# Fitting a nanobody to delta-endotoxin CytB

An aspartate sits between a phenylalanine and a lysine on a β-strand of CytB, a fungal delta-endotoxin, placing a negative charge amid polar and hydrophobic neighbours. What should a nanobody offer such a surface?

Target sequence: MANQKSTKFDNFSKLPSGLVHTSLEVTKYAGDYLKLEKDKSWYDWKSFKQSLDQYKGDDLTFDKYKEVTIDQHERTVQIMVDQIVKYLVDVLSIALGAAEIKALTATIQATFTTLKEKSSHGWLNFNKSSNGTNSSWEYRIQFAFPNPDIPDYFYALITTIKLEADITDESEWWGLVASSSKNFSAEIKAMELIVKEGFKDPNRK

Starting nanobody: QVQLVESGGALVQPGGSLRLSCAASGFTSEIIAIRWYRQAPGKEREWVAGMFLVVGRISYEDSVKGRFTISRDDARNTVYLQMNSLKPEDTAVYYCNVKSRPQYWGQGTQVTVSS

All structures and binding effects described here are computed, not measured. Numbering runs sequentially along each chain, not by an antibody scheme. Substitutions are always in the binder, and each step is compared with the working design, the best so far.

## 1. G56D/P102D

What happens when CDR2 and CDR3 each receive an aspartate?

Prediction: The nanobody is much more likely to bind, by the model, and this becomes the working design. The starting sequence has no reliable placement on the target; this one does. Binder Asp102 grazes the oppositely charged target Lys56, while binder Asp56 makes no lasting contact. So little contact hardly explains the gain, and altered loop shape may contribute.

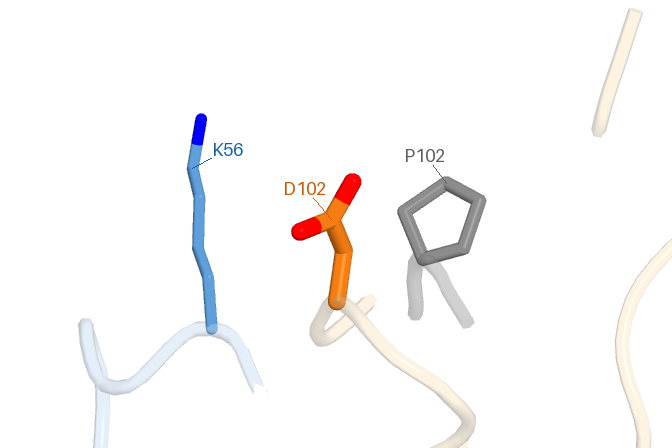
P102D beside target Lys56, with the old side chain gray, the new one orange and target residues blue. Dashes in these pictures mark polar contacts in a single prediction; the discussion ignores those that don't recur across predictions.

## 2. R35Y/K99Q

How does the design fare with neutral side chains replacing two positive ones?

Prediction: The pair is expected to hurt badly. In the working design, binder Arg35 hydrogen-bonds to target Thr61, and binder Lys99 to the backbone of target Tyr55 and Gly57. The variant cannot be placed reliably, perhaps because neither replacement reproduces the reach of these long donors.

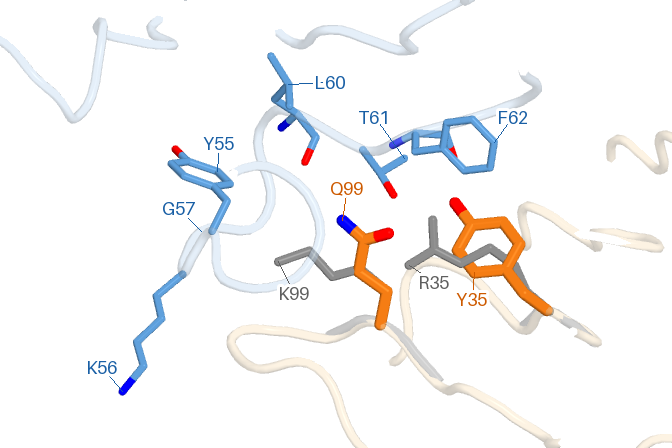
R35Y/K99Q laid onto the earlier pose, near target Tyr55, Gly57 and Thr61.

## 3. V54Q/V55L

What do longer side chains do in place of CDR2's neighbouring valines?

Prediction: They are predicted to be very harmful. Binder Gln54 hydrogen-bonds to target Tyr153, where valine simply rested. Binder Leu55 keeps target Ile150 and Ile194 but trades Tyr153 for Tyr155. Elsewhere, binder Lys99 gains contact with target Thr61, but binder Arg35, Phe52 and Gln103 lose their links to target Thr61, Asp63 and Asp53, respectively. The extra length may nudge the whole nanobody out of position.

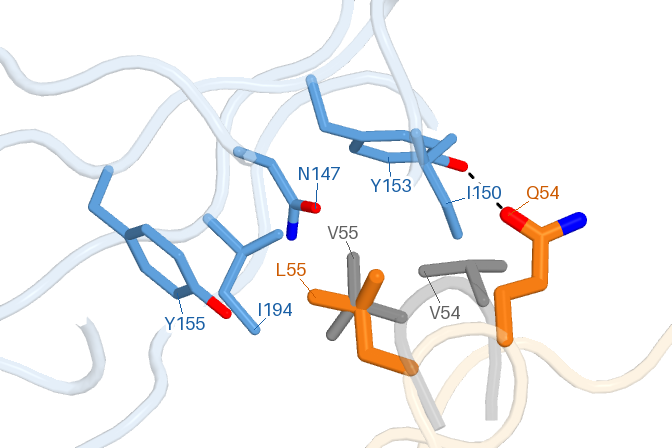
V54Q/V55L among target Ile150, Tyr153, Tyr155 and Ile194.

## 4. R57D/K99V

What follows from an acid at position 57 and a valine at 99?

Prediction: Binding becomes far less likely, by the model. Binder Arg57 forms salt bridges with target Asp63 and Glu192, hydrogen-bonds to Ser93 and lies against Tyr155. Aspartate would presumably repel those acids, and valine's side chain cannot supply the hydrogen bonds of binder Lys99. No dependable pose emerges.

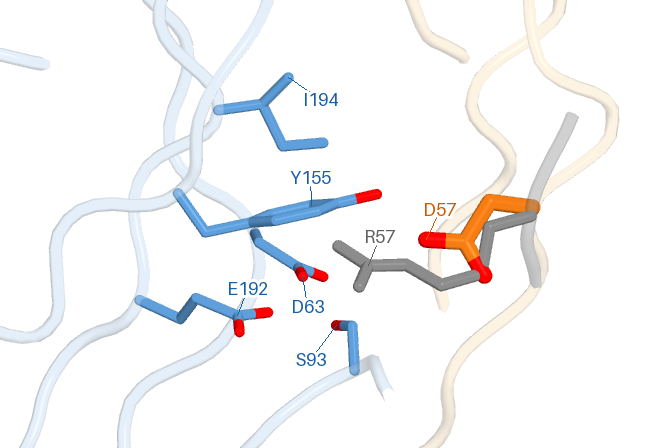
R57D laid onto the earlier pose, near target Asp63, Ser93, Tyr155 and Glu192.

## 5. I32K/F52V

What if one hydrophobic residue becomes charged and another shrinks?

Prediction: This is expected to hurt greatly. Binder Ile32 rests against target Asp58, and binder Phe52 covers target Phe62, Asp63 and Ile194. Lysine might pair with Asp58, but valine probably leaves much of the ring's space empty. The variant's position is too uncertain to separate the effects.

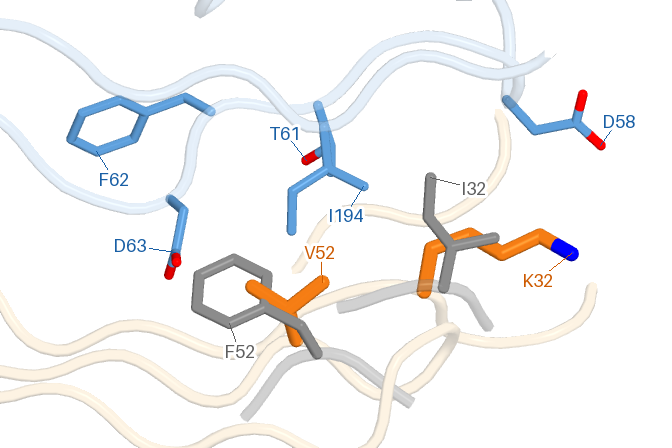
I32K/F52V near target Asp58, Phe62, Asp63 and Ile194.

## 6. R35V/S59G

How does trimming two polar side chains affect the design?

Prediction: The model makes binding much less likely. Valine cannot make binder Arg35's hydrogen bond to target Thr61, and glycine lacks the hydroxyl that binder Ser59 offers target Asp63. Giving up both holds on the same strand may be why no clear pose remains.

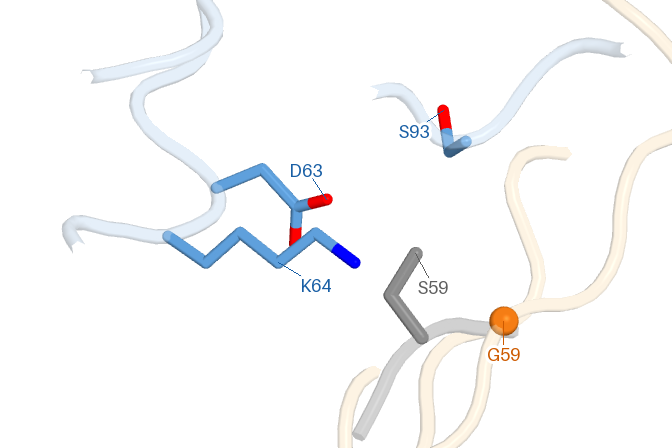
S59G near target Asp63, Lys64 and Ser93.

## 7. R35V/R101N

What happens when valine at 35 is paired with asparagine in CDR3?

Prediction: This pairing is predicted to be very harmful, leaving no trustworthy pose. Binder Arg101 bonds to target Gly57 backbone to backbone, which asparagine could in principle also do. Suspicion therefore falls on the loss of binder Arg35, although an effect on CDR3's shape remains possible.

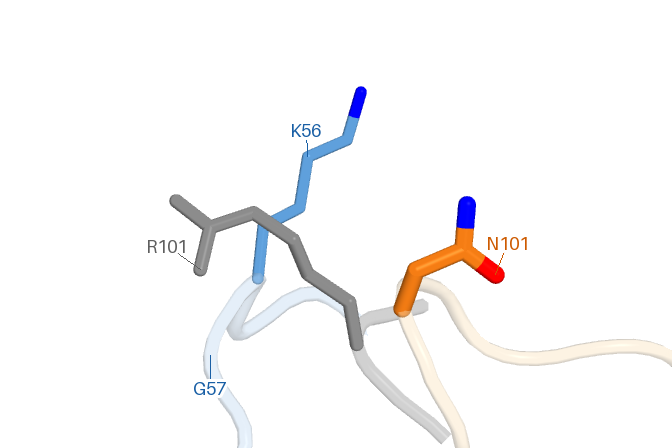
R101N laid onto the earlier pose, beside target Lys56 and Gly57.

## 8. R57E/S59T

How does CDR2 fare with glutamate and threonine?

Prediction: The substitutions are expected to hurt. Binder Glu57 keeps a hydrogen bond to target Ser93, but puts negative charge beside Asp63 and Glu192, likely turning attraction into repulsion. Binder Thr59 bonds to the backbone of target Asp63 and touches Lys64. Binder Arg35 also loses its bond to target Thr61, and binder Val55 leaves target Tyr153.

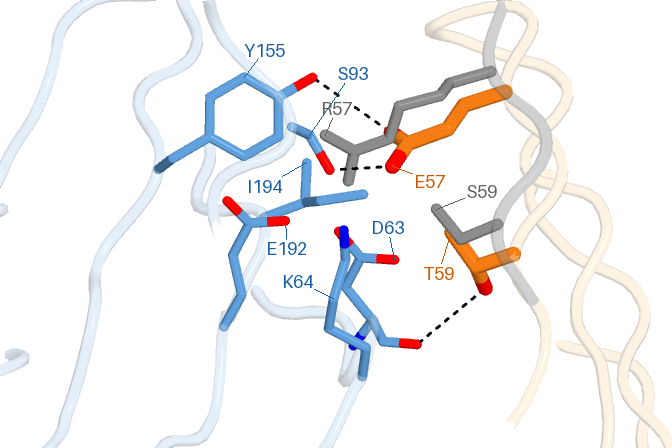
R57E/S59T near target Asp63, Lys64, Ser93 and Glu192.

## 9. R35L/D102P

What about leucine at 35, with the original proline back at 102?

Prediction: The variant is far less likely to bind, by the model, and has no settled placement. Leucine cannot hydrogen-bond to target Thr61 as binder Arg35 does, while proline removes the acid near target Lys56 and constrains CDR3. Either could be responsible.

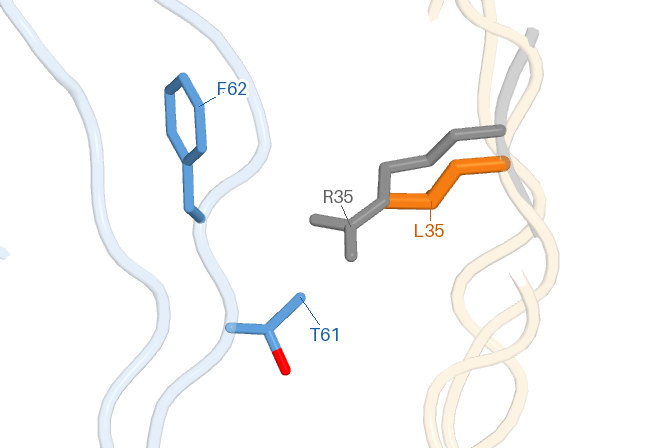
R35L beside target Thr61 and Phe62.

## 10. V55F/S59G

What comes of enlarging one CDR2 side chain and removing another?

Prediction: A strongly harmful effect is predicted, with no reliable pose. Binder Val55 nestles among target Ile150, Tyr153 and Ile194. Phenylalanine suits that hydrophobic chemistry but may be too large, and glycine again removes binder Ser59's bond to target Asp63.

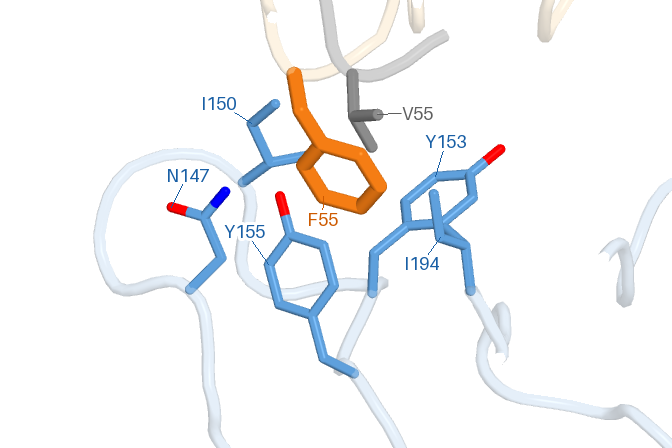
V55F among target Ile150, Tyr153, Tyr155 and Ile194.

## 11. I32V/S59R

How does a smaller residue at 32 combine with arginine at 59?

Prediction: The combination is expected to hurt severely, and its placement is uncertain. Valine only shortens the binder side chain touching target Asp58. Arginine complements target Asp63 in charge, but may not fit where binder Ser59 bonds to it, especially with binder Arg57 already nearby.

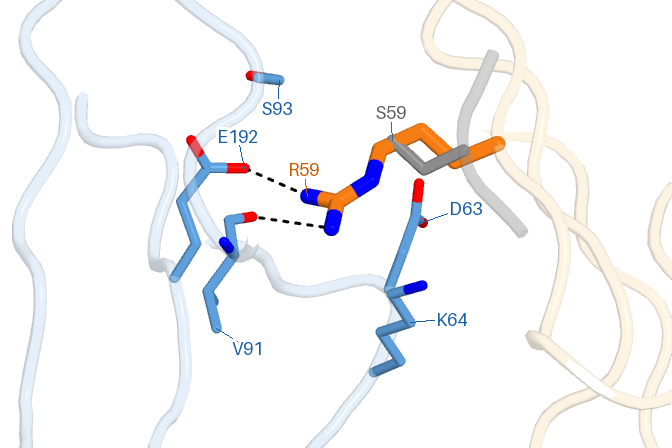
S59R near target Asp63, Lys64, Ser93 and Glu192.

## 12. R57N/D102K

What if position 57 turns neutral and position 102 positive?

Prediction: By the model, binding is much less likely. Asparagine cannot form binder Arg57's salt bridges with target Asp63 and Glu192, and binder Lys102 would bring like charge toward target Lys56. Both plausibly contribute to the lack of a definite pose.

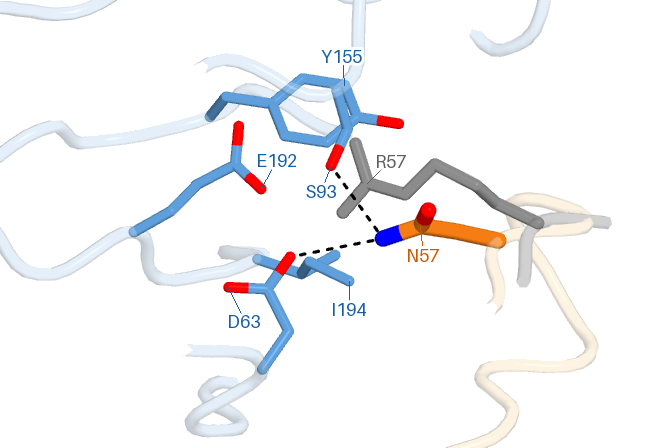
R57N near target Asp63, Ser93, Tyr155 and Glu192.

## 13. F52Y/S100N

What do an added hydroxyl at 52 and an amide at 100 change?

Prediction: They are predicted to be harmless but bring no clear benefit, so the working design stays. Binder Tyr52 keeps phenylalanine's contacts, reaches target Thr61 and hydrogen-bonds to the backbone of Phe62 and Asp63. Binder Asn100, like serine, only brushes target Gly57 and Asp58. Contacts also appear elsewhere, yet the new bonds may merely repay the cost of stripping water from polar groups.

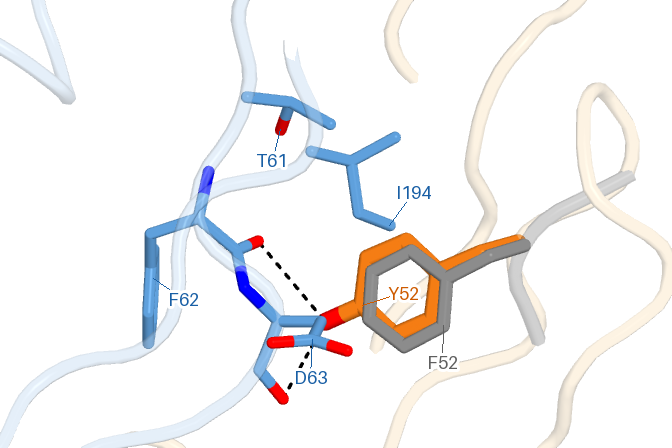
F52Y against target Thr61, Phe62, Asp63 and Ile194.

## 14. I32R/Q103D

What happens with a positive charge in CDR1 and a negative one in CDR3?

Prediction: This is expected to hurt considerably, and no convincing pose is found. Binder Gln103 hydrogen-bonds to the backbone of target Leu52 and Asp53; aspartate lacks its donor group and could repel Asp53. Arginine, like lysine earlier, may be too long for binder Ile32's place against target Asp58.

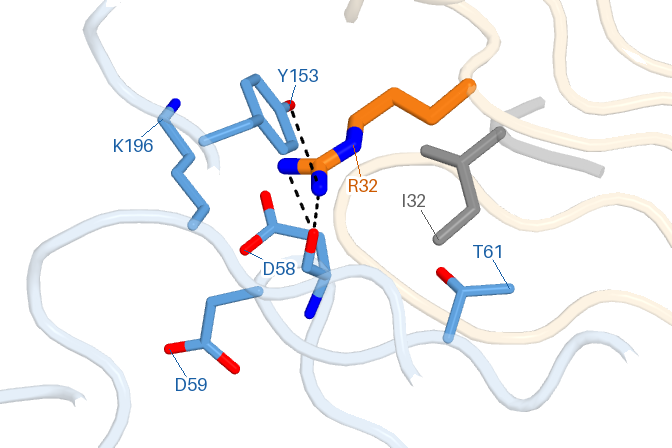
I32R near target Asp58, Asp59 and Thr61.

## 15. I32V/Q103N

What if those same positions each lose one carbon instead?

Prediction: The pair is expected to help and becomes the working design. Binder Val32 keeps target Asp58 and adds Thr61, while binder Arg35 gains contact with target Phe62. Binder Asn103 retains a hydrogen bond to target Asp53's backbone, though not Leu52's. Shorter side chains may allow a closer fit, but neither substitution can take sole credit. Valine's presence here also points toward binder Arg59 as the problem in step 11.

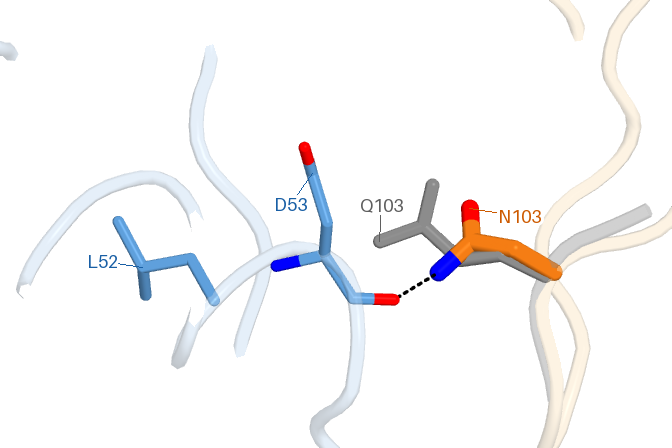
Q103N beside target Leu52 and Asp53.

## 16. E30P/S100T

What do proline in CDR1 and threonine in CDR3 bring?

Prediction: They make binding less likely, by the model. Binder position 30 has no lasting target contact either way, and binder Thr100 skims target Gly57 and Asp58 as serine does. Binder Arg35 loses touch with target Phe62. The local contacts do not explain the decline; altered loop shape might.

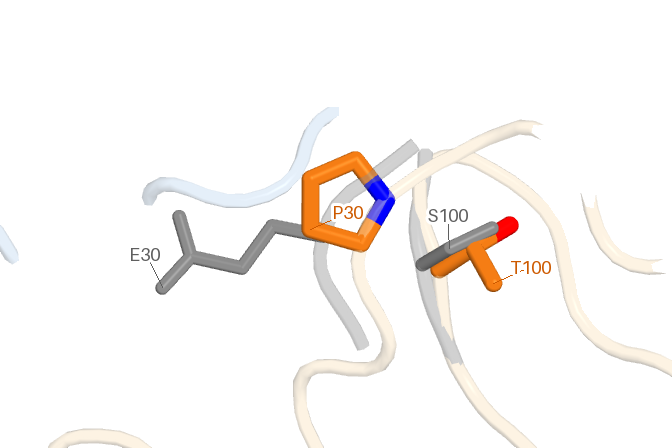
E30P/S100T, with no target residue close enough to be drawn.

## 17. F52D/D102E

How does the design respond to aspartate at 52 and a longer acid at 102?

Prediction: The result is predicted to be very harmful. Binder Glu102 adds a salt bridge to target Lys56, and binder Asn103 gains contacts with target Leu52 and Asp53. But binder Asp52, though still touching target Ile194, replaces a ring with negative charge beside Asp63. Binder Val32, Arg35 and Val55 also lose their links to target Asp58, Thr61 and Tyr153, respectively. Repulsion and lost packing probably outweigh the gains.

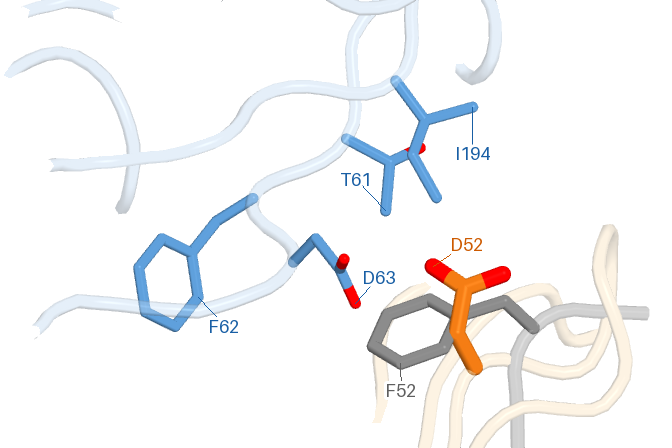
F52D near target Thr61, Phe62, Asp63 and Ile194.

## What does this target want from a binder?

The best design comes from step 15 and carries I32V/G56D/P102D/Q103N. It is far more likely to bind than the start, by the model, although confidence in its interface is only moderate.

Final nanobody: QVQLVESGGALVQPGGSLRLSCAASGFTSEIVAIRWYRQAPGKEREWVAGMFLVVDRISYEDSVKGRFTISRDDARNTVYLQMNSLKPEDTAVYYCNVKSRDNYWGQGTQVTVSS

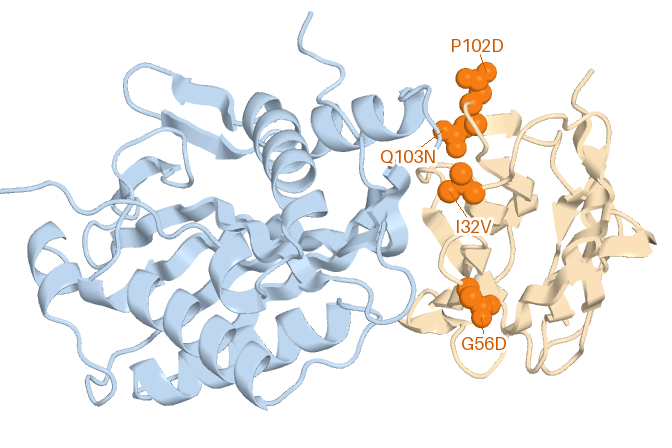
The final complex, with the target pale blue, the binder pale orange and side chains that differ from the start as orange spheres.

Because substitutions always come in pairs, preferences at single positions are inferences. Around target Asp63, the predictions favor binder Arg57, which also pairs with Glu192, a small hydrogen-bonding serine at binder position 59, and an aromatic ring at 52. They favor compact valines at binder positions 54 and 55 against the target's Ile150, Tyr153 and Ile194 patch.

Along target Thr61 and Phe62, the predictions favor binder Arg35, with a small hydrophobic residue at 32. For the exposed backbone of target Asp53, Tyr55 and Gly57, they favor donors such as binder Asn103 and Lys99, with binder Asp102 beside target Lys56. In the framework, binder Trp47 rests against target Lys64, and binder Asp62 forms a salt bridge with target Lys66.

The predictions argue against acids at binder positions 52, 57 and 103, extra bulk at 32, 54, 55 and 59, and giving up Arg35 or Lys99. A new hydrogen bond or salt bridge is not expected to help if the rest of the interface loosens around it.